# A nanobody walk-through: mutations against a DUF7352 domain-containing protein

The binding site in this exercise poses a mixed chemical problem. Positively charged arginines lie close to hydrophobic side chains and a few small polar ones, so a binder has to offer acidic groups, greasy or aromatic surface and hydrogen-bonding groups, each in the right place. The target is a DUF7352 domain-containing protein from Rhodococcus ruber, and the sequence used may be one domain of it. The binder is a nanobody, a single antibody domain that makes most of its contacts through three loops, CDR1, CDR2 and CDR3. Both the structures and the binding outcomes described here were computed from models of the complex; none was measured.

Target sequence: MTRRVLRCTIAIDDYNTVTLPDDAKIVHTAPCRIQPNERIDIWYETSSPTQRLWTRIHVEGTGHPIAESTTHIGTVVCPNGLVWHLYLDNDPEESR

Starting nanobody: EVQLVESGGGLVQAGGSLRLSCVASGITLVDYFMAWYRQPPGNERDWVATILGDDTNYADSVKGRFTVSRDNAKNTLYLQMNSLEPEDTATYYCWDNDYEIWGQGTLVTVSS

Backbone model:
């Protein structure tokens, strides 16, 4: 399987549920190219892009509590000056 | 191979309507985060509209006239263009966020 980097985009919200491949490795996060104060781009490596799991991503402001059983995947500084910290749930669920 | 293919462009009179299609092949559209861009002759590529799932957003110059929609069964994104004006003349491109790929473009010419 050819390994490649793909992108998904989430809203800046308390919770986001996205599908990611079960072998996904988050490699970068940045404010969305199109809506940089409302959305965040997340890049991930995968070689199996079609087998996906439902995954929660937590978006937290500085100083806010971090949910247990999560892993930091990035911190973004948006053009409006707000800073968001991204945490991936460690226990994803199968899509369906 | 992963491709986006636009179609539906052509010559149309001012005030007319046109529907563009963008068919994705070699991928399953997952997030449905896609956009339409256009490049007027001699100008840079400009953003027209974005869809993410069922959320749509439009450039001010096309609001109320253009509508983005999708057909998941056909793996297709649409751009319905109404009340066309000569300044809408451009090559229209489809773009997918997940794969960061562009289609080849389809030319729309609006005559007065």
């Amino acid at each position: 399987m050819t390994r490649r980097v793909l992108r998904c985009t989430i809203a800046i919200d308390d919770y986001n549920t996205v599908t990611l491949p079960d072998d996904a490795k988050i490699v970068h996060t940045a404010p969305c190219r199109i809506q940089p104060n409302e959305r965040i781009d997340i890049w991930y490596e995968t070689s199996s892009p079609t087998q996906r799991l439902w995954t929660r991503i937590h978006v937290e402001g500085t100083g806010h509590p971090i949910a247990e059983s999560t892993t930091h995947i990035g911190t973004v500084v948006c053009p409006n000056g707000l800073v968001w910290h991204l945490y991936l749930d460690n226990d994803p669920e199968e899509s369906r | 191979e992963v491709q986006l293919v636009e179609s539906g462009g052509g010559l149309v009179q001012a005030g007319g309507s046109l529907r563009l299609s963008c068919v994705a092949s070699g991928i399953t559209l997952v997030d449905y985060f896609m956009a339409w861009y256009r490049q007027p002759p001699g100008n840079e590529r400009d953003w027209v509209a974005t869809i993410l799932g069922d959320d749509t957003n439009y450039a001010d110059s096309v609001k109320g006239r253009f509508t983005v929609s999708r057909d998941n069964a056909k793996n297709t994104l649409y751009l319905q263009m109404n009340s066309l004006e000569p300044e809408d003349t451009a090559t229209y491109y489809c773009w997918d966020n997940d794969y960061e790929i562009w289609g080849q473009g389809t030319l729309v010419t609006v005559s007065s």

Residues are numbered sequentially along each chain, not by an antibody scheme.

In the starting model, F33 in CDR1 lay against target residues T9, C32 and I34, while V30 rested on target R52. In CDR2, L52 covered part of target R39, and D55 formed a salt bridge with that same arginine. CDR3 did much of the work. W95 sat on target I34, and Y99 sat on target L6. N97 hydrogen-bonded to target R7 and T9, and D98 shared a backbone-to-backbone hydrogen bond with R7. E100 formed salt bridges with target R7 and R33. Each mutant below was built on the reference, meaning the best design at that point, and was compared with it.

1. Mutant 1 carried T28S, in CDR1. Computed binding went up, and the mutant became the reference. Neither the old threonine nor the new serine had a steady contact with the target, so the change at position 28 does not itself explain the gain. The differences appeared elsewhere: binder residues W47 and T50 now met target I34, D98 lay against target R7 as well as bonding to its backbone, and V30 lost its contact with target R52.

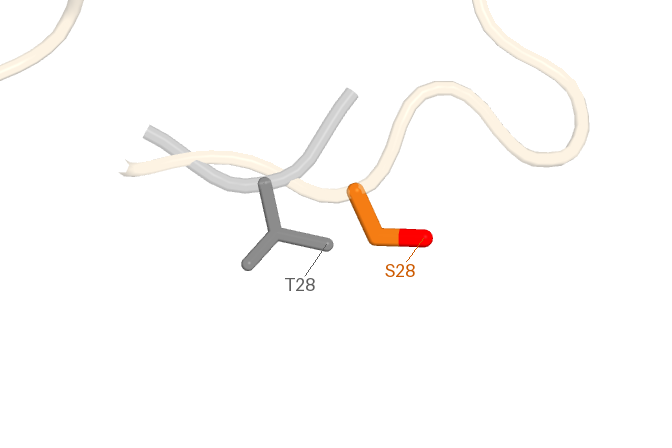
T28S, with the old side chain in gray and the new one in orange; target residues would be blue, but none is close enough to be drawn. Here and below, any dashes link polar atoms that lie close in one sampled model; only those that persist from model to model count as bonds in the text.

2. Mutant 2 combined F33N in CDR1 with W95Y and Y99W in CDR3. Computed binding went down sharply, and the reference stayed in place. In the reference, F33 touched target T9, C32, I34 and R39, W95 covered I34, and Y99 covered L6. The mutant's model gave no placement firm enough to read new contacts from. Losing the aromatic ring at position 33 may have contributed, but three mutations arrived together and none can be singled out.

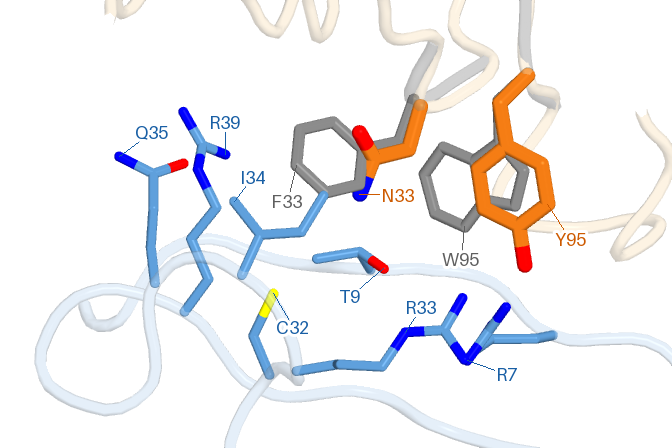
F33N and W95Y, with the mutant laid onto the earlier design's pose, near target R7, T9, C32, R33, I34, Q35 and R39.

3. Mutant 3 paired L52F in CDR2 with D98N in CDR3. The modelled interface deteriorated badly, and the reference was kept. Previously, L52 had rested on target R39, while D98 had lain against target R7 and joined it through a backbone-to-backbone hydrogen bond. No trustworthy arrangement replaced these contacts. The pair does not show which mutation was responsible, and the old contacts alone do not settle it.

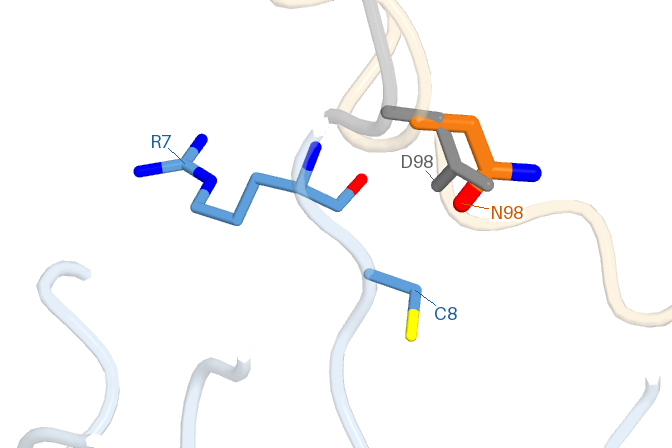
D98N, near target R7 and C8.

4. Mutant 4 brought together F33T in CDR1 and L52M in CDR2. Down went computed binding, by a large margin, so the reference did not change. F33 had spanned target T9, C32, I34 and R39, and L52 had also touched R39; the new model left the position of both replacements uncertain. Threonine is smaller than phenylalanine and has no aromatic ring, which plausibly left this patch poorly covered. The methionine could also have played a part.

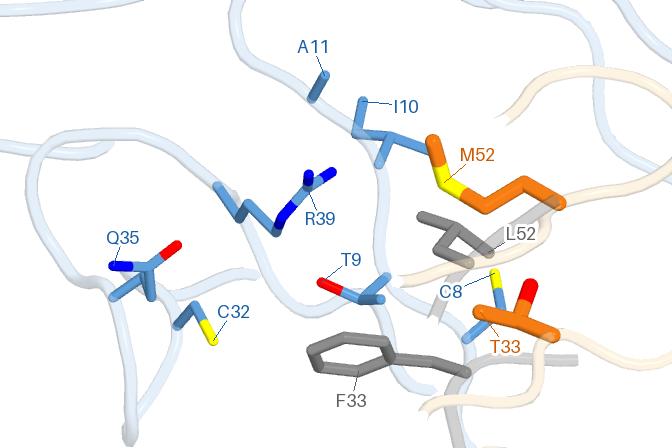
F33T and L52M, near target C8, T9, I10, A11, C32, Q35 and R39.

5. Mutant 5 carried F33L in CDR1 and E100P in CDR3. The modelled interface again deteriorated by a wide margin, and the reference remained as it was. Leucine kept the hydrophobic character of position 33 but not its ring. At position 100, proline replaced the glutamate that had formed salt bridges with target R7 and R33. Losing that negative charge beside two arginines is a likely cost, although the double mutant cannot separate it from the change at position 33.

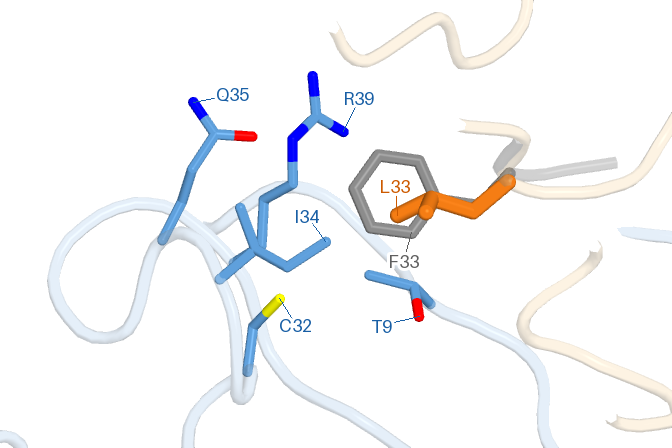
F33L, with the mutant laid onto the earlier design's pose, near target T9, C32, I34, Q35 and R39.

6. Mutant 6 tested L52F, in CDR2, by itself. Computed binding dropped steeply, and the reference was retained. This single mutation was therefore enough to cause a large predicted loss in this background, which could account for the result of mutant 3 without any harm from D98N. The leucine had rested on target R39, and phenylalanine is also hydrophobic, only larger. The contacts do not explain why the exchange was so costly here.

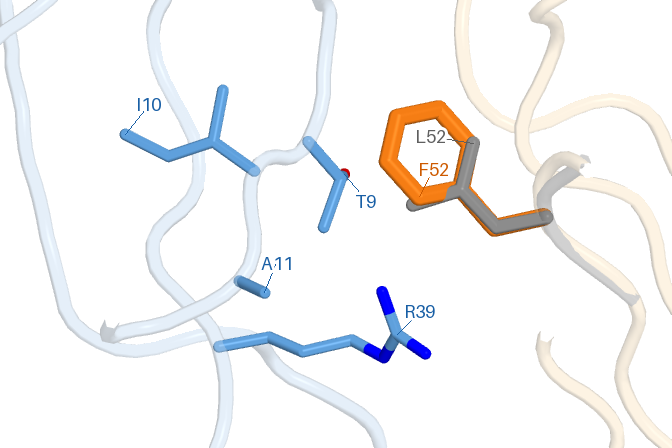
L52F, with the mutant laid onto the earlier design's pose, near target T9, I10, A11 and R39.

7. Mutant 7 changed three neighbours in CDR3: N97T, Y99D and E100Q. The result was a severe fall in computed binding, and the reference was not replaced. N97 had bonded to target R7 through its backbone, had hydrogen-bonded to R7 and T9, and had lain against R7. Y99 had covered target L6, and E100 had paired with R7 and R33. Glutamine is close to glutamate in size but neutral, so the lost charge probably hurt. The other two mutations may have hurt as well.

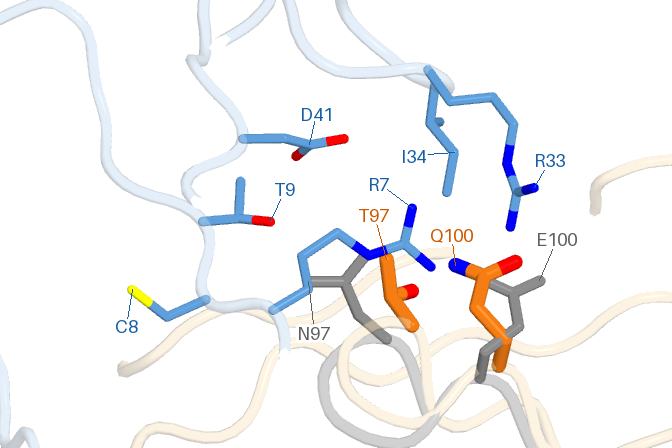
E100Q and N97T, with the mutant laid onto the earlier design's pose, near target R7, C8, T9, R33, I34 and D41.

8. Mutant 8 joined D31L in CDR1 to W95I and E100Y in CDR3. Its modelled interface was far worse than that of the reference, which carried on unchanged. D31 had made only a glancing contact with target W54, whereas W95 had covered target I34 and E100 had held the salt bridges to R7 and R33. Tyrosine at position 100 is uncharged and cannot replace those bridges, a probable part of the loss. How much the other two mutations added is unknown.

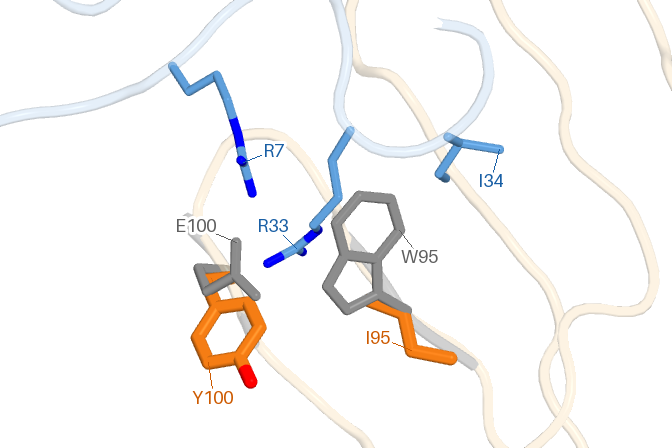
E100Y and W95I, with the mutant laid onto the earlier design's pose, near target R7, R33 and I34.

9. Mutant 9 made one small change in CDR3, Y99F. Computed binding went down by a large amount, and the reference stood. Phenylalanine keeps the aromatic ring that had rested on target L6 and lacks only tyrosine's hydroxyl group. Because nothing else was altered, that polar group seems to matter. The reference showed no hydrogen bond for it, however, so the contacts leave its role unexplained.

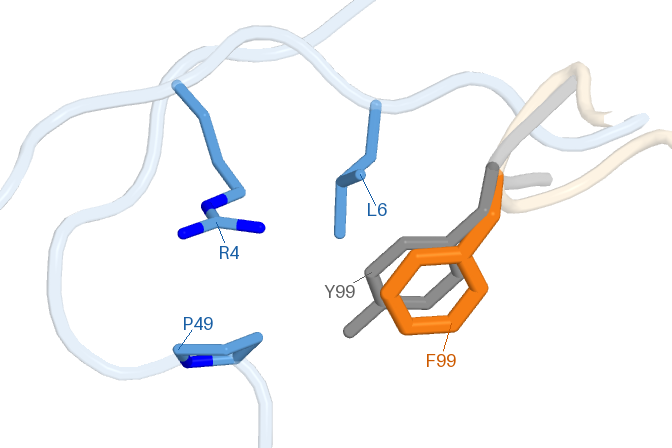
Y99F, near target R4, L6 and P49.

10. Mutant 10 put D31K in CDR1 together with T50Y in CDR2. The modelled interface deteriorated heavily, and the reference was left alone. D31 had only brushed target W54, while the small T50 had sat against target I34. Tyrosine is much bulkier than threonine and may not have fitted there. D31K, which reversed a charge, is an equally open possibility.

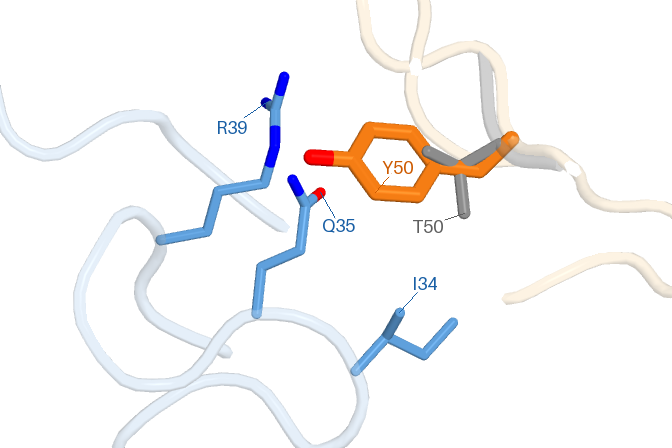
T50Y, with the mutant laid onto the earlier design's pose, near target I34, Q35 and R39.

11. Mutant 11 carried D31P alone, in CDR1. Computed binding fell far below that of the reference, which was kept. The aspartate had made no more than a slight contact with target W54, so the loss of that contact is a poor explanation for so large a drop. What the single mutation does show is that a position with little direct contact can still be sensitive to what is placed there.

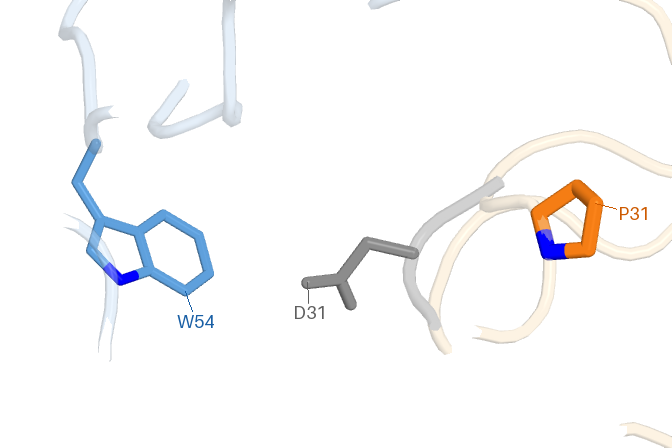
D31P, with the mutant laid onto the earlier design's pose, near target W54.

12. Mutant 12 combined T50L in CDR2 with D98N and E100D in CDR3. The modelled interface improved, and this mutant became the new reference. L50 stayed on target I34 and also reached Q35. N98 kept the backbone-to-backbone hydrogen bond with target R7 and gained a hydrogen bond to Y44, though it no longer lay against R7. D100 preserved the salt bridges to R7 and R33 and added contact with R7. Keeping an acid beside the two arginines fits the result, but the gain belongs to the three mutations as a set.

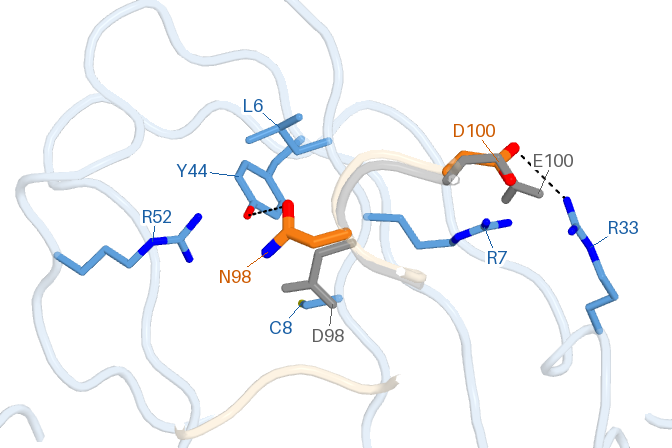
D98N and E100D, near target L6, R7, C8, R33, Y44 and R52.

13. Mutant 13 placed Y99F and D100P in CDR3 of the new reference. Computed binding went down steeply, and the reference was unchanged. Y99 had been resting on target L6, and D100 had been bridging to R7 and R33. Proline carries no charge to offer those arginines, a likely source of loss. Y99F had also been costly by itself in the earlier background, so either mutation, or both, could be responsible.

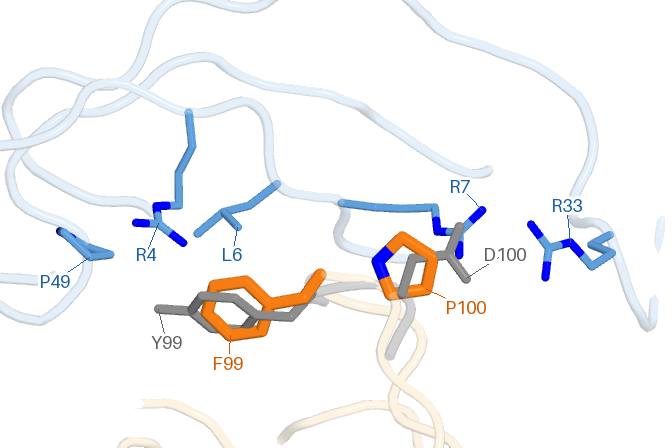
D100P and Y99F, with the mutant laid onto the earlier design's pose, near target R4, L6, R7, R33 and P49.

14. Mutant 14 carried the single mutation N57S, in CDR2. Up went computed binding, and the mutant took over as the reference. The asparagine had scarcely met target Q35, whereas the serine formed a hydrogen bond with it. Both side chains are polar, but the smaller one appears to suit this spot better, and the new bond is a reasonable explanation for the gain.

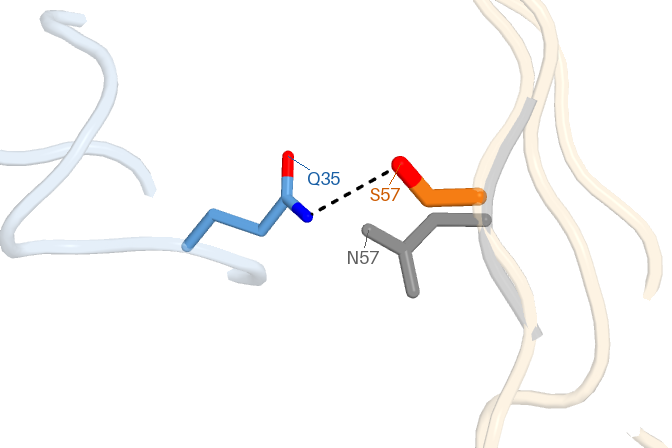
N57S, near target Q35.

15. Mutant 15 paired V30D in CDR1 with L52F in CDR2. The modelled interface improved, making this the reference. Position 30 had no steady target contact before or after. At position 52, the leucine had been touching target T9, and the phenylalanine covered T9, I10 and R39. Its larger hydrophobic surface probably helped. The same L52F had been very costly alone in an earlier background, so its effect depends on the surrounding design, and V30D may have contributed too.

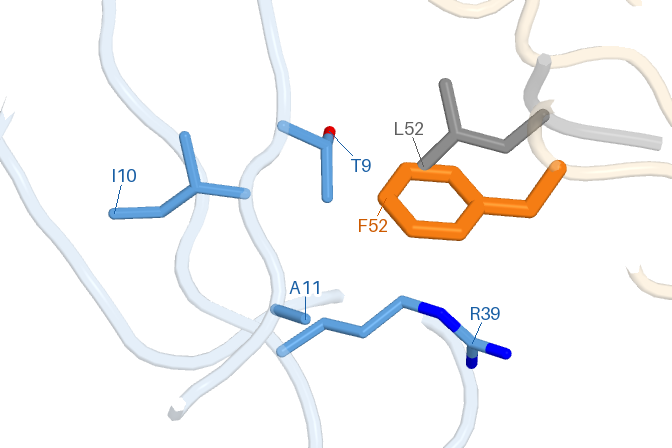
L52F, near target T9, I10, A11 and R39.

16. Mutant 16 combined F33I in CDR1 with D100L in CDR3. There was a large drop in computed binding, and the reference held its place. F33 had covered target T9, C32 and I34, and D100 had held its salt bridges to R7 and R33. Leucine offers a hydrophobic side chain where the arginines had an acidic partner, which may explain much of the loss. The swap of phenylalanine for isoleucine could have added to it.

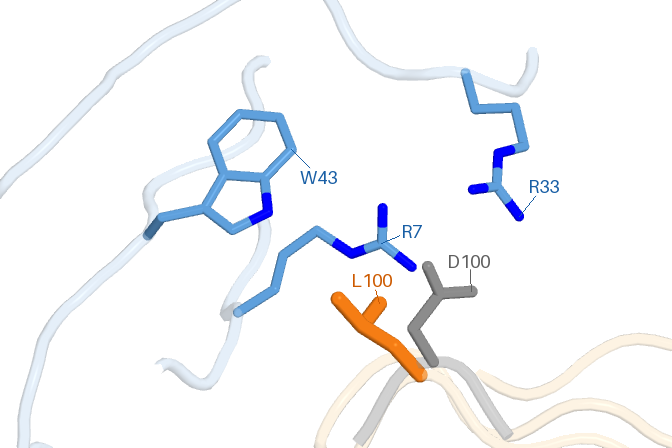
D100L, with the mutant laid onto the earlier design's pose, near target R7, R33 and W43.

17. Mutant 17 brought D31Q in CDR1 and D54G in CDR2. Computed binding went up, and the mutant was adopted as the reference. None of the old or new side chains had a steady contact with the target. The one added contact lay elsewhere, where binder F52 now also touched target A11. That is a modest change, and it does not show how either mutation helped.

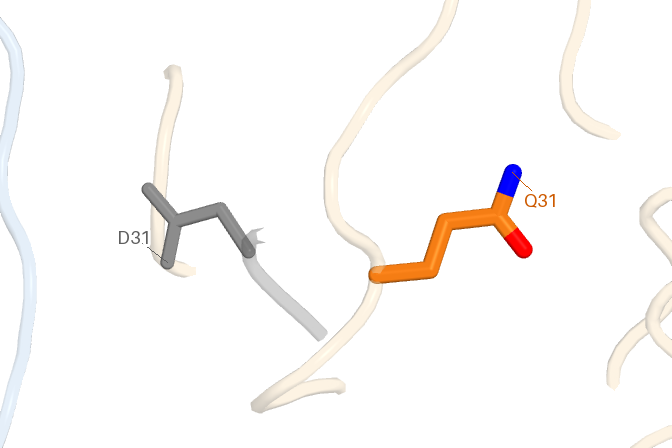
D31Q, with the old binder laid onto the new pose; no target residue is close enough to be drawn.

18. Mutant 18 tested D100L alone, in CDR3. The modelled interface deteriorated severely, and the reference was retained. D100 had lain against target R7 and formed salt bridges with R7 and R33. With no other mutation present, the loss can be assigned to this position, and the missing negative charge is the likeliest reason. It also means that D100L could account for the result of mutant 16 without help from F33I.

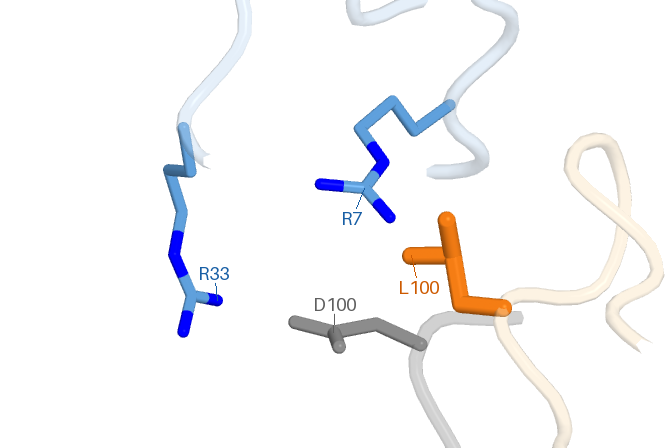
D100L, near target R7 and R33.

The best design overall was therefore mutant 17. It differs from the starting nanobody by T28S, V30D, D31Q, T50L, L52F, D54G, N57S, D98N and E100D, and its computed binding is far better than the starting design's.

Final nanobody: EVQLVESGGGLVQAGGSLRLSCVASGISLDQYFMAWYRQPPGNERDWVALIFGGDTSYADSVKGRFTVSRDNAKNTLYLQMNSLEPEDTATYYCWDNNYDIWGQGTLVTVSS

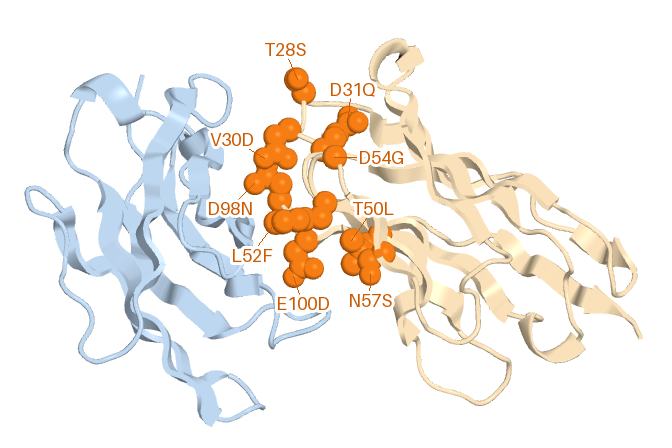
The whole final complex, with the target in pale blue, the binder in pale orange and the side chains that differ from the start shown as orange spheres.

What, then, does this target want from a binder? The predictions most clearly favor a short acidic side chain at position 100, facing target R7 and R33. Aspartate and glutamate both kept the salt bridges, while leucine alone was very costly, and proline, glutamine and tyrosine appeared only in mutants that lost heavily. Next to it, tyrosine is favored at position 99, over target L6. Even phenylalanine, tested alone, brought a large predicted loss, so the ring by itself does not seem to be enough.

The hydrophobic part of the site centers on target I34. Binder residues F33, Y37, W47, L50 and W95 all meet it in the final model. Phenylalanine looks like the choice for position 33, since asparagine, threonine, leucine and isoleucine all came with large losses, though never alone. Tryptophan at position 95 is likewise best kept, on weaker evidence, because its replacements were tested only in company. Position 50 accepted leucine, and the bulkier tyrosine remains doubtful. At position 52, phenylalanine covers target T9, I10, A11 and R39 in the final design, but its value depended on the background.

Polar contacts complete the interface. Serine at position 57 bonds to target Q35 and has the support of a single-mutation test. Asparagine at position 98 bonds to target R7 and Y44, and asparagine at position 97 bonds to R7 and T9; the evidence for both comes from combined mutations. Position 31 deserves care despite its lack of steady contact, since proline there was costly and glutamine was accepted alongside D54G. Above all, the predictions advise against removing the acid at position 100 or trimming the tyrosine at position 99, and against assuming that a mutation will behave the same way in a different background.